Student: The target is a lyase from bacteria, and the binder is a miniprotein of 64 residues. Here are the two chains.
Target sequence: MIEPLTPGQGARRVWADSQGAVWVSEWNSGHVSRYQPDTGTWTSWELPGDDPSTYAVYVDDTDTVWLSDFTANALVRFDPTTETFAEFRLPHQPGDVRQILGRSREVWGAESSADHLVLIRPTG
Starting binder: MIVKHYKVNLELVSEDLKKRDGVKEIDSEYLDAIIIDKGNLILKFFKDDDEIEIKLKPEYIKEV

Structure prediction before any mutation:
């Protein structure tokens, strides 16, 4: 029934933010989408770079959105307030992070194809 | 911002899994996630239909 703005999006992961919005990684479209249940509204943003392929999504305790991008071989941070992306390239390719999880001030990814873990500690 | 990368020592993980559960074969392809449970970091592996979890120990990882 509820359709994202990008048809055939290829949803992979979902995560809720502190406001109850649901964030979805869209593998086929290379978008991250947000669904706001209060209004029934979808909003969508394309990840930077050429032909992004995003799999993991995690929303931290400051409502910053974290994604993986298999094409860029990176973790990607999205700030919904400023609508800006930052890219954090993985040192081994392919890293293939399928799941991002976290706790206060820690964001962890498992690099499935490389026997590696990545940890990000946002400062401030 | 601090970014750290760790190599996982699958040999040590596999040894501890063998002691705990009997013989298990662990490969890099099966590392699925690092998860948080009750303040612990947990390595999660997914092989075929099996989900295998083990609490992260410092000796399992080496910063690279």
């Amino acid at each position: 029934m509820i359709e994202p703005l990008t048809p055939g999006q290829g949803a992979r992961r979902v995560w809720a933010d502190s406001q109850g919005a649901v964030w979805v990684s869209e593998w086929n479209s290379g978008h991250v989408s947000r669904y706001q249940p209060d209004t029934g509204t979808w909003t969508s943003w394309e990840l930077p770079g050429d032909d992004p392929s995003t799999y993991a999504v995690y929303v931290d305790d400051t409502d910053t959105v974290w994604l993986s991008d298999f094409t860029a071989n990176a973790l990607v941070r999205f700030d919904p307030t400023t609508e800006t992306f930052a890219e954090f390239r993985l040192p081994h390719q392919p890293g293939d992070v399928r799941q991002i999880l976290g706790r206060s001030r820690e964001v962890w990814g498992a690099e499935s194809s490389a026997d590696h873990l990545v940890l990000i500690r946002p400062t401030g | 911002m601090i970014v750290k990368h760790y190599k996982v020592n699958l040999e040590l993980v596999s040894e501890d899994l063998k002691k705990r559960d009997g013989v298990k074969e662990i490969d890099s392809e099966y590392l699925d996630a690092i998860i948080i449970d009750k303040g612990n970091l947990i390595l999660k592996f997914f092989k075929d239909d099996d989900e295998i979890e083990i609490k992260l120990k410092p000796e399992y990882i080496k910063e690279v």
How does the starting design sit on the target?

Tutor: Mostly by its first strand. Backbone hydrogen bonds tie the binder's I2, K4, Y6 and V8 to the target's R121, L119, L117 and D115. Between them, the binder's V3 touches I120, H5 reaches P91 and V118, and K7 forms a salt bridge with D115. The second strand, A33 to I36, covers target residues Q99, L101, G102, R103, W108 and L117. L41 and L43 on the third strand add contacts with R103, W108 and L117. Everything here is computed, not measured: the structures are models, and each verdict on binding comes from a predicted interface score.

Student: The first swap is K4I. K4's backbone bonds to the target's L119, but its side chain has no listed contact. What does a greasy residue do there?

Tutor: It makes a better predicted binder, so I4 enters the parent sequence. The backbone bond to L119 stays, and the new side chain now touches L119 too. The likely reason is that isoleucine offers this greasy neighbor a matching surface.

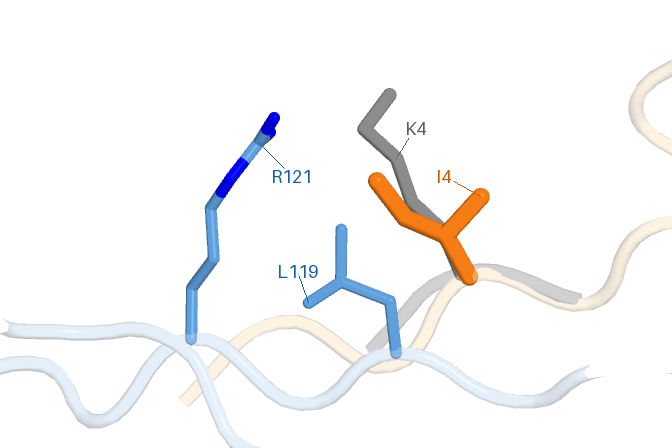
K4I beside target residues L119 and R121, with the old side chain in gray, the new one in orange and the target in blue. These views use one predicted model apiece and draw its polar contacts as dashes; the discussion ignores those that don't recur across predictions.

Student: Next comes I36V+L43F. I36, on the second strand, touches the target's G102 and R103; L43, on the third, touches L117. How does the pair do?

Tutor: It scores far below the parent sequence, which stays as it was. V36 keeps only a slight contact with L101 and G102, while F43 still meets L117. Elsewhere, S28 loses A114 and D115, and I34 loses G109. The smaller valine may give up useful surface, but the two swaps can't be separated here.

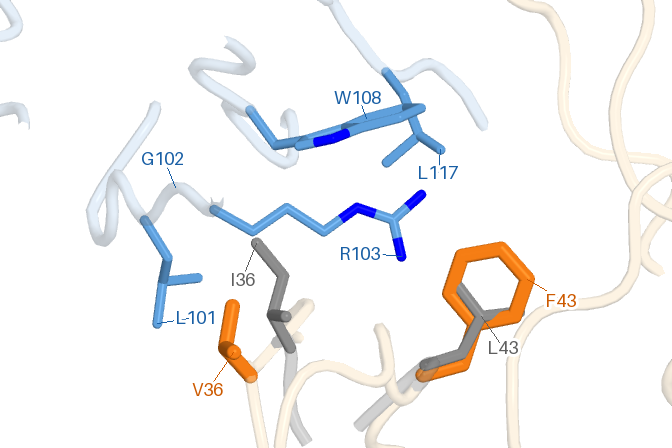
I36V and L43F, with target residues L101, G102, R103, W108 and L117.

Student: Then D32E+I34V, both on the second strand. D32 has a salt bridge with the target's R98 and a backbone hydrogen bond to S112. I34 touches W108, G109 and L117. Both swaps look conservative.

Tutor: Even so, together they are predicted to weaken binding severely, and neither is kept. The model finds no dependable docked position, so there are no new contacts to read. Charge and greasiness are preserved and only size changes, which doesn't tell us which swap is responsible.

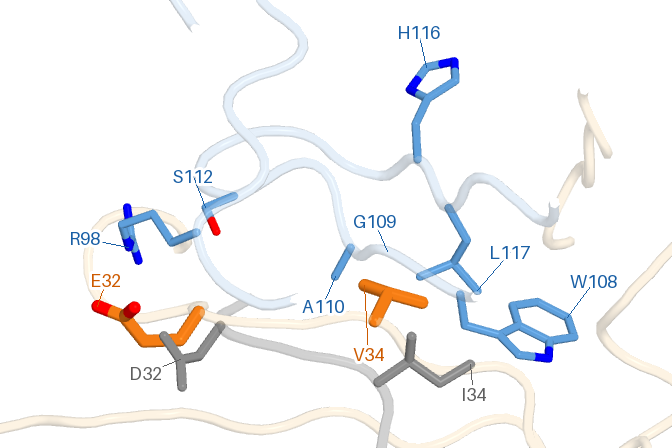
D32E and I34V laid onto the earlier design's pose, near target residues R98, W108, G109, A110, S112, H116 and L117.

Student: What about K7Y? K7 sits on the first strand, touching the target's D115 and H116 and holding that salt bridge with D115.

Tutor: The tyrosine version is a poorer predicted binder, so K7 remains. Y7 still touches D115, but the salt bridge and the H116 contact are gone. S28 gains a hydrogen bond to D115 and L31 a backbone one to S112, apparently too little to compensate. Losing a positive charge beside an acidic residue is the likely cost.

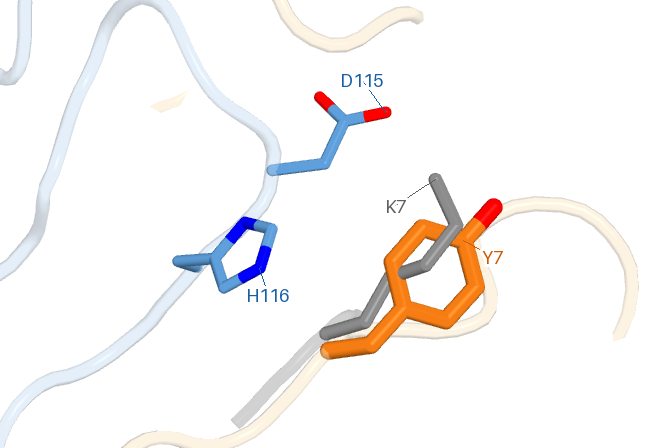
K7Y beside target residues D115 and H116.

Student: Now Y6N+L31M. Y6 touches the target's W108, L117 and L119, and its backbone bonds to L117. L31, in a loop, touches A110.

Tutor: Predicted affinity is far lower, and the parent sequence stands. Again no trustworthy pose emerges. Small, polar asparagine can't replace tyrosine's broad aromatic surface, which may be the main problem, though M31 arrived at the same time and could share the blame.

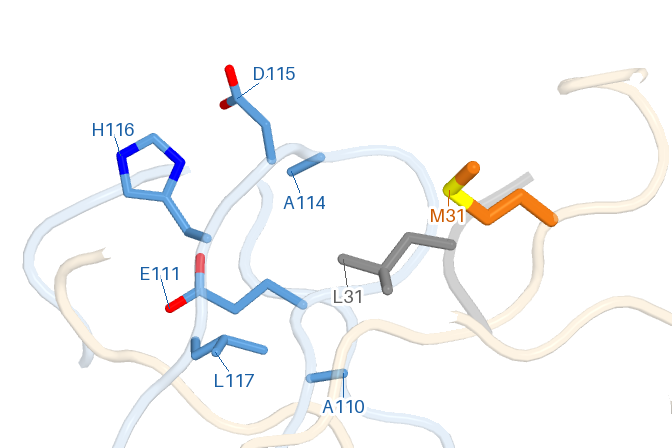
L31M laid onto the earlier design's pose, near target residues A110, E111, A114, D115, H116 and L117.

Student: The next round is I2E+V8I, at either end of the first strand. I2 meets the target only through its backbone bond to R121. V8 bonds to D115 the same way and also touches D115 and L117.

Tutor: This pair scores above the parent sequence, and both swaps are carried forward. E2 keeps the backbone bond, adds a salt bridge with R121 and touches T123. I8 keeps all of V8's contacts. Nearby, M1 gains R121 and P122, and V3 gains F88. Opposite charges at E2 and R121 probably help, but the predicted gain belongs to the pair.

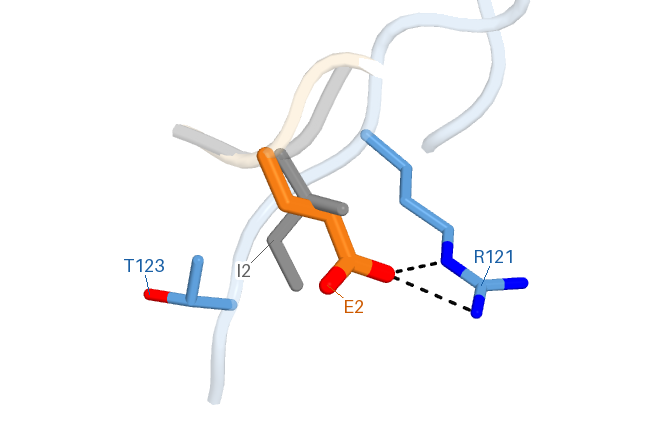
I2E beside target residues R121 and T123.

Student: G22E+E29K changes two loop positions. G22 has no steady contact with the target, while E29 makes a backbone hydrogen bond to S113.

Tutor: Together they are expected to hurt binding badly, so both are dropped. The model can't place this version with confidence. E29's listed bond comes from its backbone, not its charged side chain, so the contacts don't explain the size of the fall.

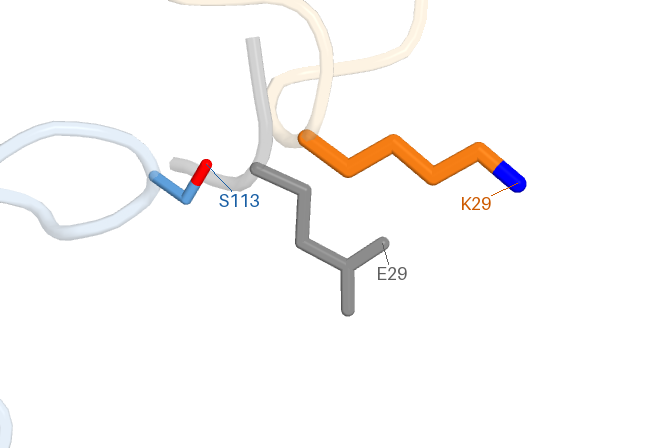
E29K laid onto the earlier design's pose, beside target residue S113.

Student: A33G removes a very small side chain from the second strand. A33 touches the target's Q99. Does so little matter?

Tutor: It does in the prediction: the glycine version scores below the parent sequence, and A33 stays. G33 has only faint contact with Q99 and A110. I34 gains a backbone bond to Q99 and touches L101 but leaves G109, while E29 loses its bond to S113 and L31 its contact with A110. Glycine has no side chain to rest on Q99, a plausible reason for the drop.

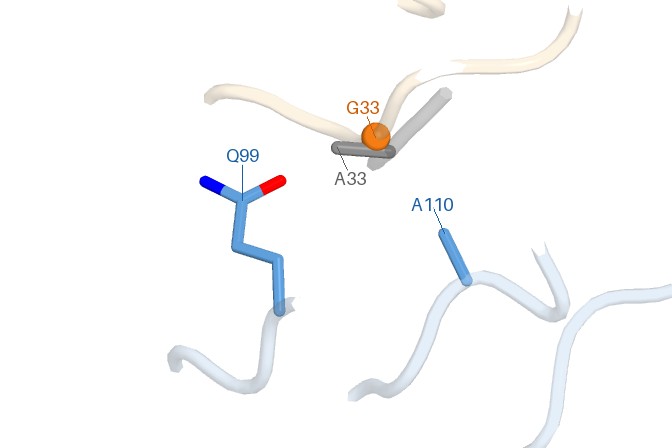
A33G beside target residues Q99 and A110.

Student: With I8M, one greasy residue replaces another. I8 has its backbone bond to the target's D115 and touches D115 and L117.

Tutor: Methionine is a much poorer predicted binder, and I8 is retained. Oddly, M8 keeps every one of those contacts. The losses lie elsewhere: S28 lets go of A114 and E29 of S113, though L31 picks up S112. The contacts at position 8 don't explain so large a fall.

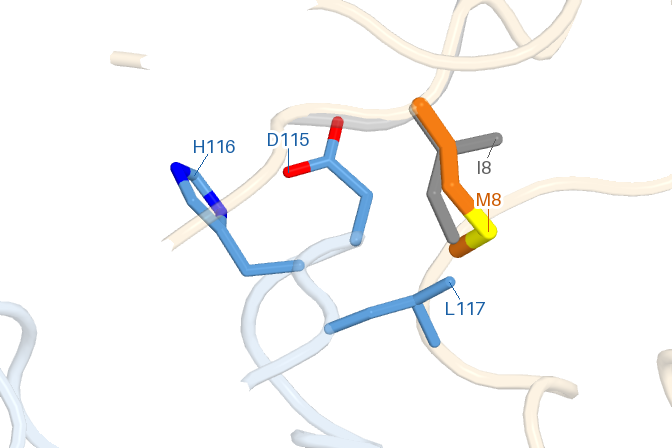
I8M beside target residues D115, H116 and L117.

Student: Back to position 33, this time going larger: A33Y. The alanine still touches the target's Q99.

Tutor: Tyrosine is predicted to weaken binding greatly, so alanine holds its place. Y33 also touches Q99, and I34 gains L101, but S28 and E29 lose their backbone bonds to A114 and S113, and L31 leaves A110. Perhaps the ring is simply too bulky for this spot.

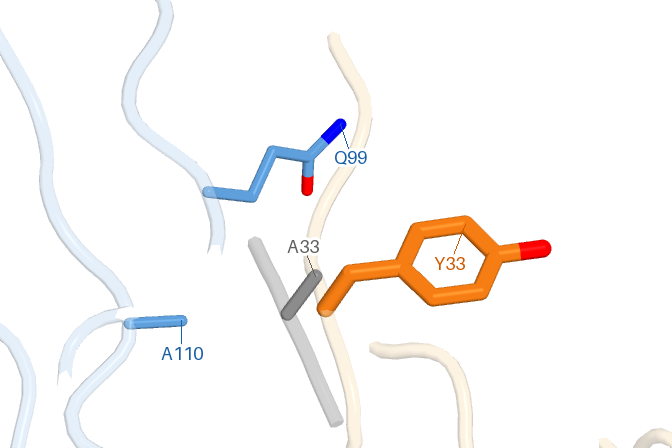
A33Y beside target residues Q99 and A110.

Student: D32S takes the negative charge off the second strand. In this parent sequence, D32 has a backbone hydrogen bond to the target's S112.

Tutor: Predicted affinity falls a long way, and D32 is kept. S32 has no lasting contact with the target. Y6 loses L117, S28 loses A114 and E29 loses S113, while I34 gains a backbone bond to Q99 and touches L101. Serine has a backbone too, so the lost bond to S112 isn't explained by side-chain chemistry alone.

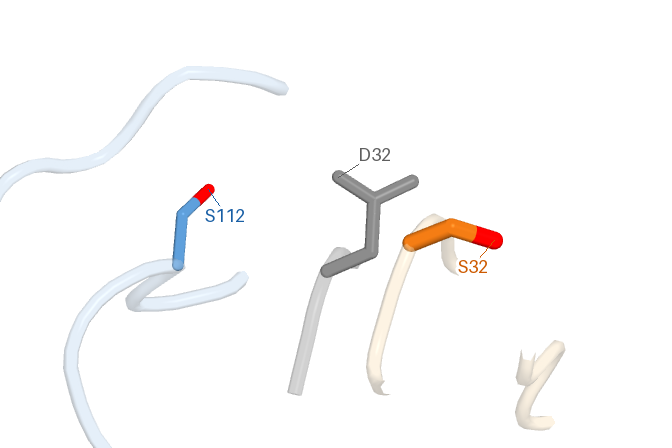
D32S beside target residue S112.

Student: E2D+V3W returns to the first strand. E2 bonds to the target's R121 by backbone and salt bridge, and touches T123. V3 touches F88 and I120.

Tutor: The double swap scores below the parent sequence, and neither part survives. W3 spreads over L75, F88, R89, L90, V118 and I120, yet D2 retains only the backbone bond, and M1 loses W66, R121 and P122. Aspartate's shorter side chain, without the salt bridge, may cost more than tryptophan adds, but the pair leaves that open.

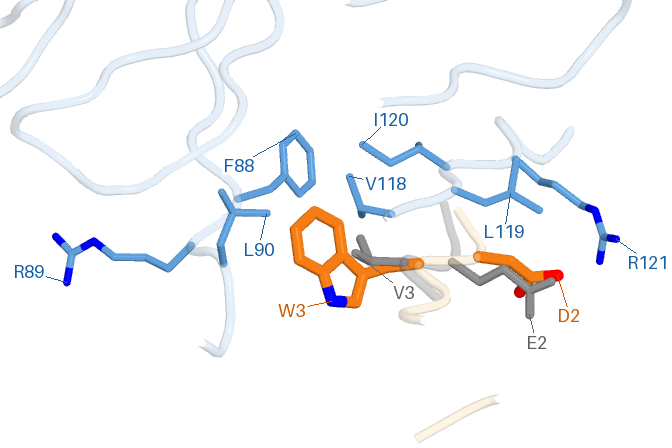
E2D and V3W, with target residues F88, R89, L90, V118, L119, I120 and R121.

Student: I36P puts a proline in the second strand, where I36 touches the target's L101, G102 and R103. Isn't that a risky place for one?

Tutor: Proline often disrupts strands, but here it is predicted to strengthen binding, so P36 joins the parent sequence. It keeps all three contacts. L31 gains a backbone bond to S112, and K38 and N40 each gain one to R103, while S28 and E29 lose theirs to A114 and S113 and M1 leaves P122. Keeping a greasy surface while gaining bonds nearby is the likely benefit.

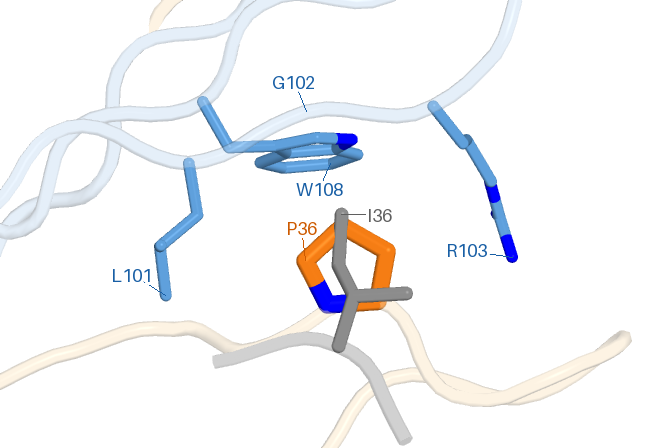
I36P beside target residues L101, G102, R103 and W108.

Student: I34V now appears by itself. I34 touches the target's W108 and L117.

Tutor: It comes out about level with the parent sequence, which is left unchanged. V34 touches W108, G109, A110 and L117, while L41 loses R103. Valine is still greasy, which probably suffices. That shifts suspicion for the earlier failed pair towards D32E, although the parent sequence was different then.

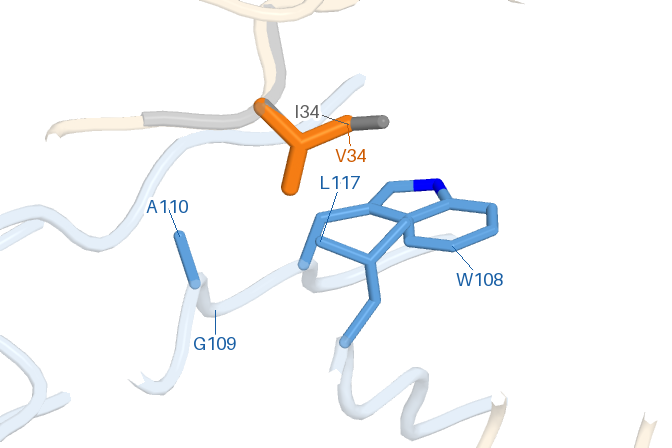
I34V beside target residues W108, G109, A110 and L117.

Student: A33G is tried again, now alongside P36. A33 still touches the target's Q99.

Tutor: Glycine is once more the poorer predicted binder, and alanine stays. G33 makes only weak contact with Q99 and A110, and K7's added touch on D115 doesn't make up for it. The missing side chain remains the simplest explanation.

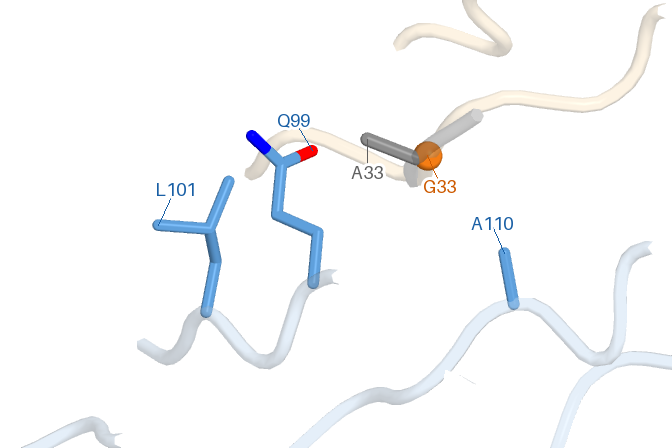
A33G beside target residues Q99, L101 and A110.

Student: And E11D? E11 is in the first helix, with no steady contact with the target.

Tutor: There is no real change in the predicted score, so E11 stays. D11 has no steady contact either. Keeping the same charge away from the interface would be expected to matter little.

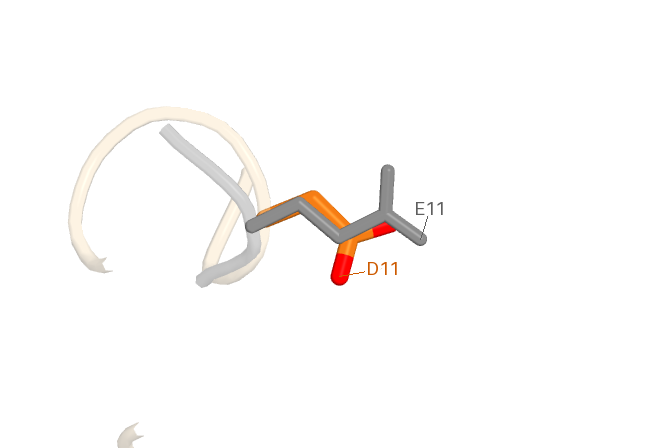
E11D, with no target residue close enough to be drawn.

Student: Which design finishes as the best?

Tutor: The parent sequence that took in I36P. It carries I2E, K4I, V8I and I36P, and is predicted to bind far better than the starting design.
Final design: MEVIHYKINLELVSEDLKKRDGVKEIDSEYLDAIIPDKGNLILKFFKDDDEIEIKLKPEYIKEV

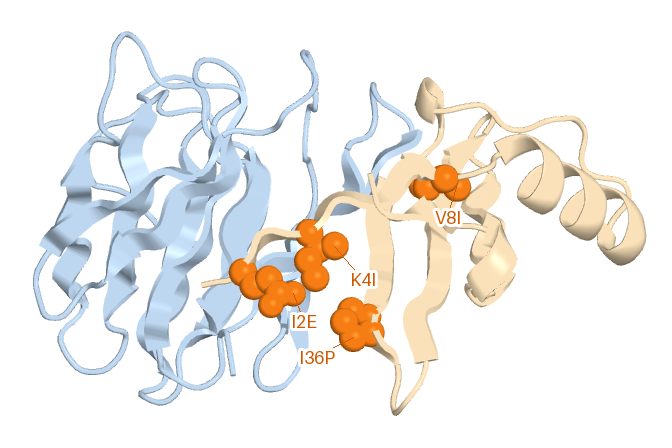
The whole final complex, with the target in pale blue, the binder in pale orange and the side chains that differ from the start as orange spheres.

Student: So what does this target want from a binder?

Tutor: The predictions favor a first strand bonded by its backbone to target residues 115 to 121, with side chains chosen to suit each neighbor. Position 4 wants a greasy residue against L119, and position 7 a positive charge beside D115. A glutamate at 2 suits R121, though it was only tested in pairs. Position 6 probably wants its aromatic ring near W108, L117 and L119, again judged from a pair. At 8, isoleucine is favored and methionine is best avoided, for reasons the contacts don't show.

On the second strand, position 33 wants something small but not glycine: alanine beats both glycine and tyrosine. Keep aspartate at 32, since serine does badly there and glutamate did so in a pair. Position 34 accepts isoleucine or valine against W108 and L117. Proline works well at 36, over L101, G102 and R103, while valine there failed alongside L43F. Be wary of changing the loop positions 22 and 29 together. Position 11, away from the target, tolerates a swap that keeps its charge. Whether any of these designs really binds is still unknown.